# Redesigning a Minibinder for ORF165, One Mutation at a Time

Our target is ORF165, from Trebouxiophyceae, in the form of this sequence: MMGTDRSPIHPEWVTGFVDGEGCFSVGLSKNVKLKLGIEVRPSFSVSQGSASKQVMEELAAYFNHGSEQLRVDRYTLKYESRSAEHLRKVICPHFDSYPLRSQKVVDFLILKRVLDMMSKGEHRTGERLKDIVTIVYKMNLDPNSKSRRQHPIEYWLSILDRDAL

The first template is a minibinder of 71 residues: MKFKDLSFEEMAEKFGSKYGKLFKKFFGEKYPKLKEKLSESELEFAFKSLSNLDEEDFERAAKVIIEIYLN

A model of the two together, with the target as the first chain:
């Protein structure tokens, strides 16, 4: 099973690749069309240089996606899943079965918890959305990416406090 | 035997003495409440995942797990 040729991709290899190149994320954005004004945007992505196109296509296929989920940004290919359904049914079960070996497991646990809360509609109630915002701010940010959260947590909490009534 | 039935001493046998000590250090008094909040599979996954981490990363991950489930 462990060949370097183009045999079927091994699940543990996928986890190893994600330990190195993967990102688990839960974004927050203001959206006045939503009752509580905050959109919760879970995602999973893997980025690598364009010289790895074949590997990225195989990775997308492993997660039941085609090449349409690959985006080119200069010399980087990015596979991204943003569907809560796909994240819950395909992404999370993989890492449940083939656990990460790096500190990225923290971000995975937060993503999985947020997806679970969203599946129960909890992101649509003020108290539970506050809980989501709180745990999302515990995600492990790369020191070189200090500006990824554009706002302090208080920005989001103040929106929720104004909309509580 | 269910994962929730393991003592910290039995966890030390399963994961090694280092991780048994770490589980006891960070979860000790909180463990009964953690068992109430997580399913069997959730608890087993969390502890297996922690056992893959070095000590520095374990501490951070354990604190996040406590925050996610006990707050």
């Amino acid at each position: 099973m462990m060949g370097t040729d183009r045999s079927p991709i091994h699940p543990e290899w996928v986890t190893g690749f994600v330990d190195g190149e993967g990102c688990f994320s839960v974004g927050l954005s203001k959206n006045v069309k939503l009752k509580l004004g905050i959109e919760v945007r879970p995602s999973f992505s893997v980025s690598q240089g364009s010289a790895s196109k074949q590997v990225m296509e195989e990775l997308a296929a492993y997660f039941n996606h085609g090449s349409e989920q690959l985006r080119v940004d200069r010399y980087t290919l990015k596979y991204e899943s943003r569907s809560a359904e796909h994240l819950r049914k395909v992404i999370c079960p993989h890492f449940d079965s083939y656990p990460l070996r790096s500190q990225k497991v923290v971000d995975f646990l937060i993503l999985k918890r947020v997806l679970d809360m969203m599946s129960k509609g909890e992101h649509r109630t003020g108290e539970r959305l506050k809980d989501i915002v709180t745990i999302v701010y515990k995600m492990n940010l790369d020191p070189n990416s200090k500006s990824r959260r554009q706002h302090p947590i208080e920005y989001w909490l103040s929106i929720l406090d104004r909309d509580a009534l | 035997m269910k994962f929730k039935d393991l003592s910290f001493e039995e966890m030390a046998e399963k994961f090694g003495s280092k991780y048994g000590k770490l589980f006891k250090k960070f979860f000790g008094e909180k463990y009964p409440k953690l068992k109430e909040k997580l399913s069997e599979s959730e608890l087993e996954f969390a502890f297996k995942s922690l056992s893959n981490l070095d000590e520095e990363d374990f501490e951070r991950a354990a604190k996040v797990i406590i925050e996610i489930y006990l707050n």

Nobody has measured binding here; the structures and the effects I describe all come from a structure prediction model.

## 1. Ser49Met

The first candidate carried Ser49Met, and it was expected to be a weaker binder than the template. Ser49 sits on the binder's fourth helix, where it packed against the target's Val105. Methionine kept that contact and added one with the target's Pro99. More contact did not mean a better prediction, perhaps because the longer side chain was too bulky for this spot. The template stayed as it was.

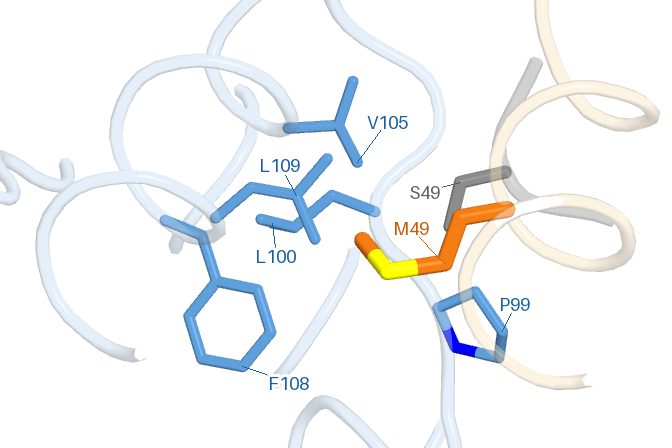
Close-up of Ser49Met, with the old side chain in gray, the new one in orange and the target's residues, including Pro99 and Val105, in blue. The close-ups each come from a single predicted structure, whose polar contacts are dashed; the text goes by what most predictions agree on, which may be fewer bonds.

## 2. Ser49Gly

At the same position we then tried Ser49Gly, and predicted binding was greatly reduced. The serine's small side chain had rested on the target's Val105. Glycine has no side chain to offer, and the model could no longer place the binder with confidence, so there were no new contacts to read. Glycine also tends to loosen helices, which may have contributed. We kept the template.

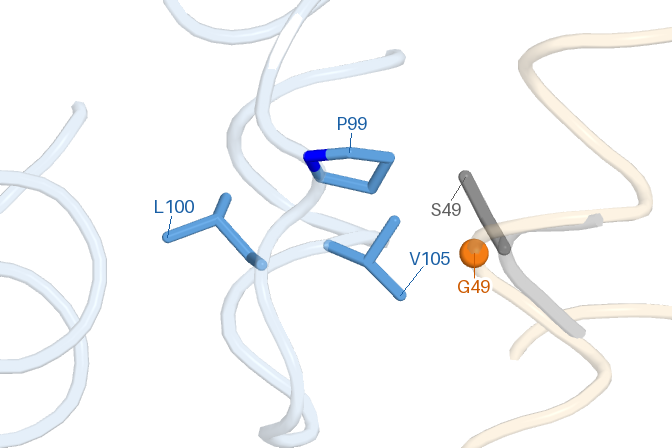
Close-up of Ser49Gly near the target's Pro99, Leu100 and Val105.

## 3. Arg60Phe

Arg60Phe came out far behind in the prediction. Arg60 is on the binder's fifth helix, and in the template it hydrogen-bonded to the target's Asn140. Phenylalanine cannot make a side-chain hydrogen bond, and no trustworthy placement emerged. A likely reason is that a large greasy ring suits these polar surroundings poorly. The template was unchanged.

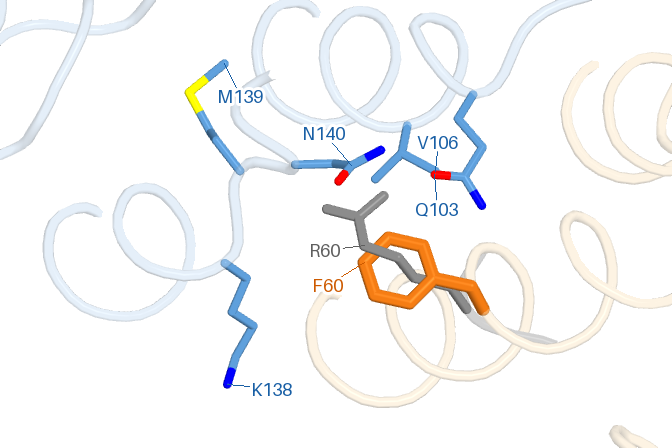
Close-up of Arg60Phe near the target's Gln103, Lys138 and Asn140.

## 4. Ile65Val

With Ile65Val, predicted binding was essentially unchanged. Ile65, on the fifth helix, packed against the target's Leu109. Valine is one carbon shorter, and only a marginal contact with that leucine remained. The side chain was still hydrophobic, which may be why the trimming cost so little. With no gain to carry forward, we stayed with the template.

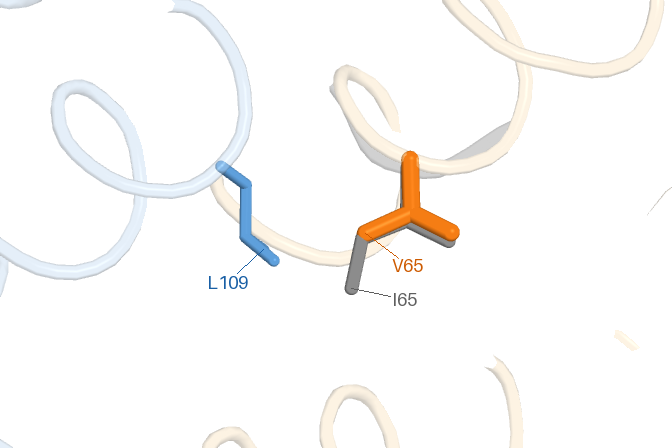
Close-up of Ile65Val beside the target's Leu109.

## 5. Leu53Tyr

Leu53Tyr was predicted to bind far more weakly. Leu53 lies in a loop of the binder, where it touched the target's Ser102 and Val105. Tyrosine is larger and carries a hydroxyl group, and the model lost its confident placement of the binder. We can infer that the space around this loop does not readily take an aromatic ring. The template carried on.

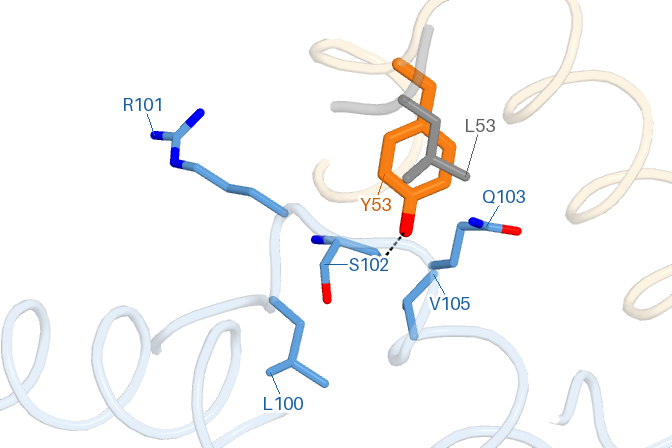
Close-up of Leu53Tyr near the target's Ser102, Gln103 and Val105.

## 6. Val64Ala

The next candidate, Val64Ala, was a much poorer predicted binder. Val64, on the fifth helix, packed against the target's Val106 and Ile110, hydrophobic side chains like itself. Alanine is hydrophobic too, but smaller, and here again no dependable placement came back. The simplest inference is that alanine fills too little of the space between those two residues. We held on to the template.

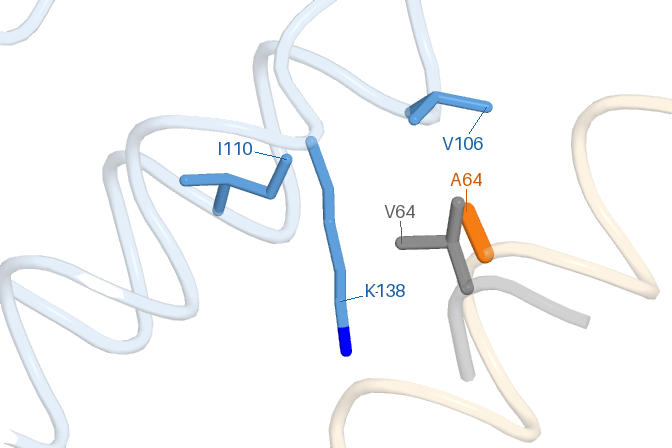
Close-up of Val64Ala near the target's Val106 and Ile110.

## 7. Arg60Asn

Back at position 60, Arg60Asn left predicted binding about level with the template. The arginine's hydrogen bond to the target's Asn140 disappeared, and the shorter asparagine made only slight contact with the target's Gln103. So that hydrogen bond seems to have been worth little in the prediction. Asparagine, unlike phenylalanine, is polar, which may be what this position tolerates. The template was not replaced.

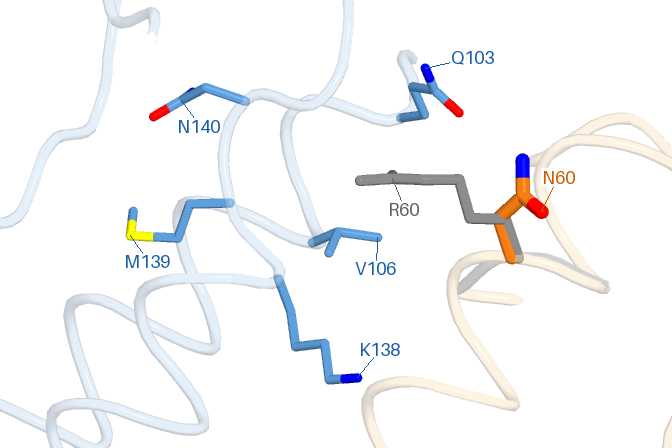
Close-up of Arg60Asn near the target's Gln103 and Asn140.

## 8. Phe45His

Phe45His was expected to be a weaker binder. Phe45, on the fourth helix, had a broad footprint on the target: Phe95, Asp96, Pro99, Phe108 and Leu109. Histidine kept only Asp96 and Phe108. Its ring is smaller and more polar, so it probably gave up hydrophobic contact without enough in return. We went on with the phenylalanine.

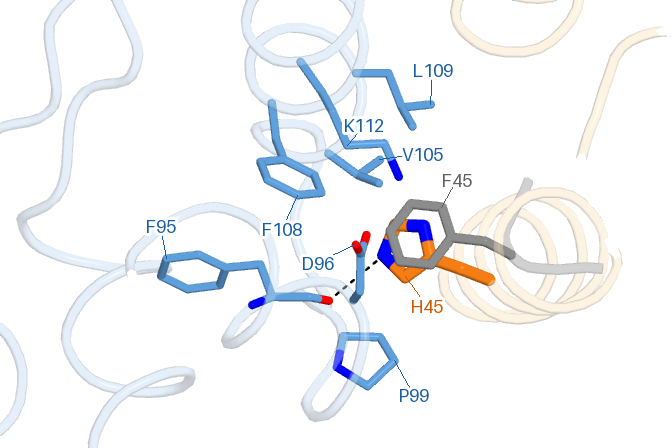
Close-up of Phe45His near the target's Asp96, Pro99, Phe108 and Leu109.

## 9. Ile68Tyr

Ile68Tyr fell behind the template in the prediction. Ile68, on the fifth helix, packed against the target's Leu109, Ile110 and Arg113. Tyrosine held on to Arg113, reached the target's Ile135 and hydrogen-bonded to its Lys138, while the backbone at position 68 hydrogen-bonded to Arg113.

Other binder residues shifted as well. Ser49 gained a hydrogen bond to the backbone of the target's Leu100, but Phe45 lost Asp96 and Glu67 lost Lys138. My inference is that the new polar contacts did not repay the lost packing on Leu109 and Ile110. The template stood.

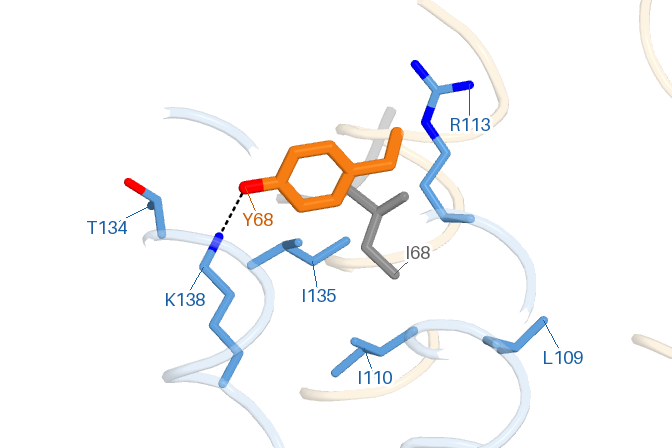
Close-up of Ile68Tyr near the target's Leu109, Arg113, Ile135 and Lys138.

## 10. Asn52Lys

Asn52Lys was a poorer predicted binder than the template. Asn52, on the fourth helix, packed on the target's Arg101 and hydrogen-bonded to the backbone of its Leu100. Lysine lost that hydrogen bond and placed a positive charge close to Arg101, which is also positive. Repulsion between the two is the likely problem. The mutation was dropped.

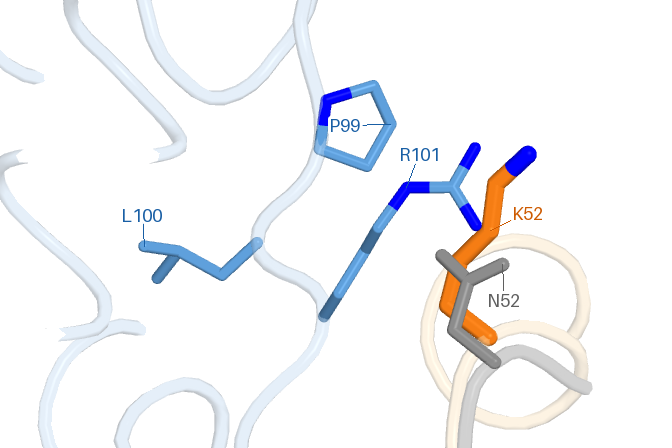
Close-up of Asn52Lys near the target's Pro99, Leu100 and Arg101.

## 11. Glu67Leu

Glu67Leu came out ahead in the prediction, and it became the new template. Glu67, on the fifth helix, had packed against the target's Lys138. Leucine kept that contact and added the target's Ile135. Elsewhere, the binder's Arg60 now hydrogen-bonded to the target's Gln103. Leucine gives up a negative charge near a lysine, but its hydrophobic contact with Ile135 probably more than made up for it. Every later candidate carries Leu67.

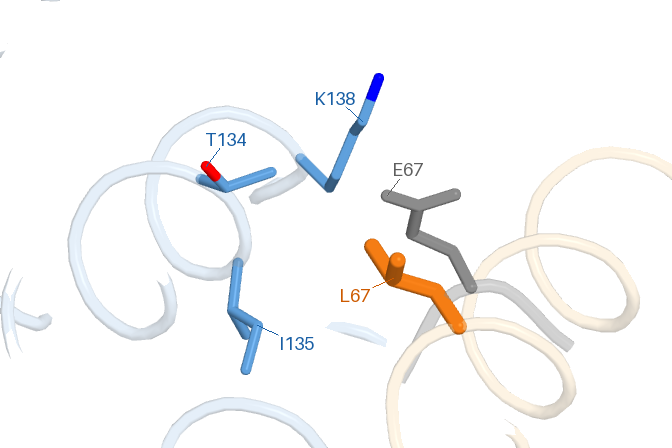
Close-up of Glu67Leu near the target's Ile135 and Lys138.

## 12. Ser49Met

We now repeated Ser49Met on the new template, and this time predicted binding dropped sharply. Methionine touched the target's Val105 and Leu109, but the binder's Phe45 lost its own contacts with those same two residues. It looks as though the larger side chain displaced its neighbour, rather than adding to it. Serine stayed.

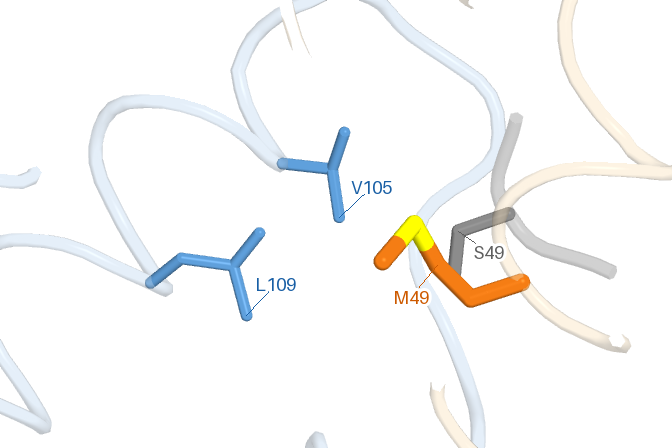
Close-up of Ser49Met near the target's Val105 and Leu109.

## 13. Ile68Val

Ile68Val was predicted to bind much more weakly. In this template, Ile68 packed against the target's Leu109 and Arg113; valine kept only Arg113. Two contacts elsewhere went too: Ser49 with Val105, and Arg60's hydrogen bond to Gln103. Valine is hydrophobic but shorter, and probably falls short of Leu109. The isoleucine remained in the template.

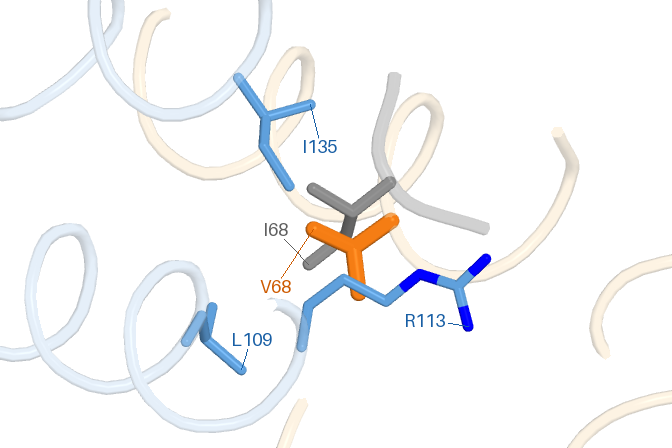
Close-up of Ile68Val near the target's Leu109, Arg113 and Ile135.

## 14. Asp57Arg

For Asp57Arg, the prediction was a far weaker binder. Asp57, near the target's Gln103, sits on the fifth helix. Arginine still packed on that glutamine and even hydrogen-bonded to it, but the binder's Arg60 lost its own hydrogen bond there. One bond replaced another, so the contacts alone do not explain so large a drop. The reversal of charge, from negative to positive, may matter. We kept the aspartate.

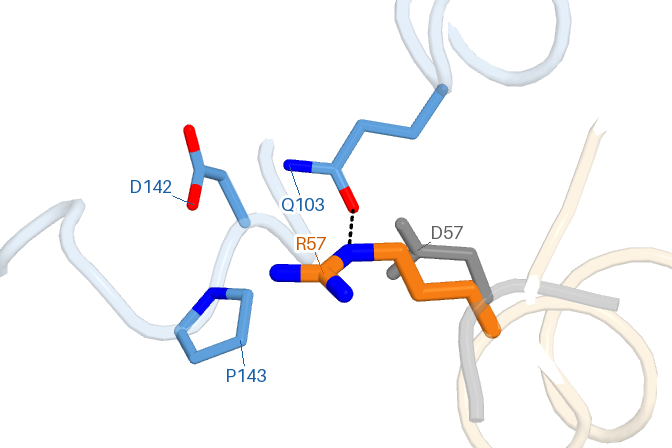
Close-up of Asp57Arg near the target's Gln103, Asp142 and Pro143.

## 15. Ile65Leu

Ile65Leu was a poorer predicted binder than the template. Leucine packed on the target's Leu109 just as isoleucine had, while the binder's Phe45 lost its contact with the target's Val105. The two side chains are equal in size and differ only in branching, so shape may be the issue, though the evidence is thin. Isoleucine was retained.

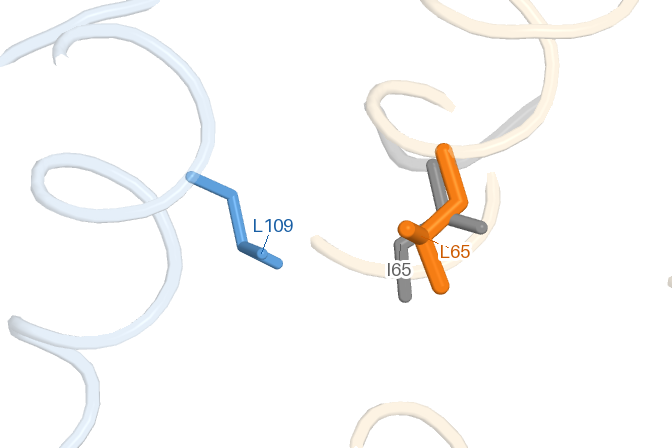
Close-up of Ile65Leu beside the target's Leu109.

## 16. Tyr69Leu

Tyr69Leu brought a large loss in predicted binding. That is a surprise, since Tyr69, on the fifth helix, had only a glancing contact with the target's Leu109. With leucine there, the model found no placement it could trust. The contacts do not tell us why. The tyrosine stayed in the template.

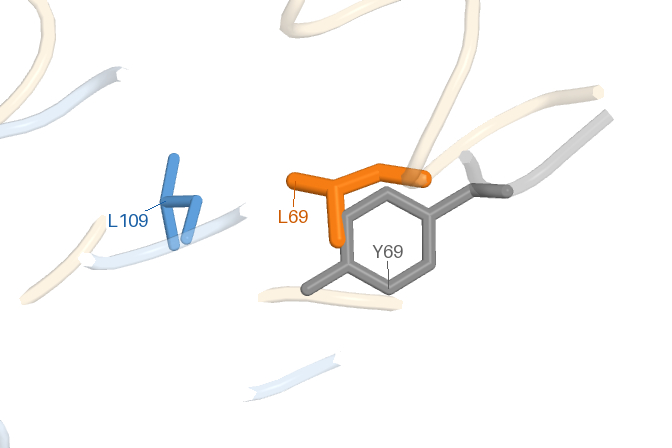
Close-up of Tyr69Leu beside the target's Leu109.

## 17. Phe45Ala

Phe45Ala was predicted to bind far more tightly, and it became the template. The phenylalanine had packed against the target's Asp96, Pro99, Val105, Phe108 and Leu109; alanine kept only Asp96 and Pro99.

Around it, the binder's Glu42 formed a salt bridge with the target's Lys112, although it also came near Asp96, another negative charge. The binder's Lys48 now packed on Pro99. A plausible reading is that the small side chain made room for these neighbours, which the histidine tried earlier did not do.

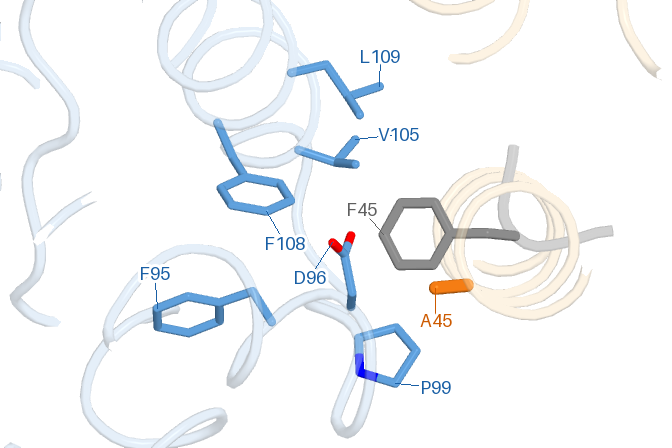
Close-up of Phe45Ala near the target's Asp96, Pro99, Val105, Phe108 and Leu109.

## 18. Val64Glu

Val64Glu, tested on the Ala45 template, was expected to be a far weaker binder. Valine had packed against the target's Val106 and Ile110. Glutamate brings a negative charge to that hydrophobic pair, a poor match that probably explains why the confident placement vanished. The template was left alone.

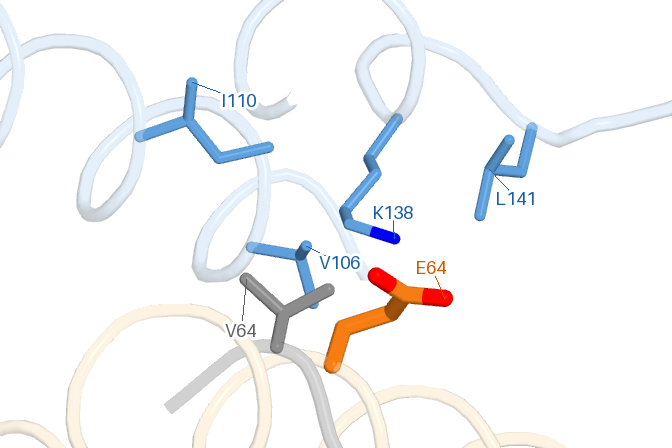
Close-up of Val64Glu near the target's Val106, Ile110 and Lys138.

## The final design

The best candidate overall was therefore the starting design with Phe45Ala/Glu67Leu, predicted to bind far more tightly than the original: MKFKDLSFEEMAEKFGSKYGKLFKKFFGEKYPKLKEKLSESELEAAFKSLSNLDEEDFERAAKVIILIYLN

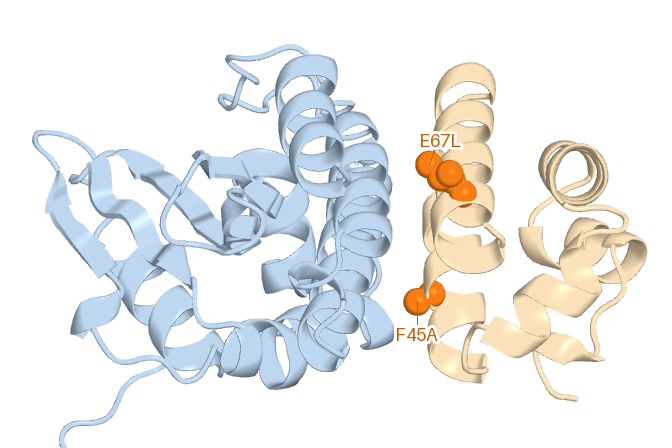
The whole final complex, with the target in pale blue, the binder in pale orange and the side chains that differ from the start as orange spheres.

## What this target wants from a binder

The predictions favor a hydrophobic stripe along the binder's fifth helix. Val64 faces the target's Val106 and Ile110, and neither a smaller side chain nor a charged one was tolerated. Ile68 meets Leu109, Arg113 and Ile135, and both valine and tyrosine did worse. Ile65, on Leu109, is more forgiving: valine was neutral, leucine poorer. At position 67, leucine was favored over glutamate, beside Ile135 and Lys138.

On the fourth helix, small side chains did well. Position 45 favored alanine over phenylalanine, with Glu42 pairing with Lys112, while histidine, tried only in the original template, was poorer than phenylalanine. Position 49 favored serine: glycine was too little, and methionine failed in both templates.

Near the target's Arg101, avoid adding positive charge; Asn52 was preferred to lysine. Around Gln103, keep Asp57 rather than arginine, and keep position 60 polar, since asparagine matched arginine but phenylalanine did not. Leave Leu53 and Tyr69 alone, bearing in mind that each was tested with one replacement only, and that the reason for Tyr69 is unknown.

The broader lesson is that counting contacts was a poor guide: the largest predicted gain came from a side chain that touched less of the target.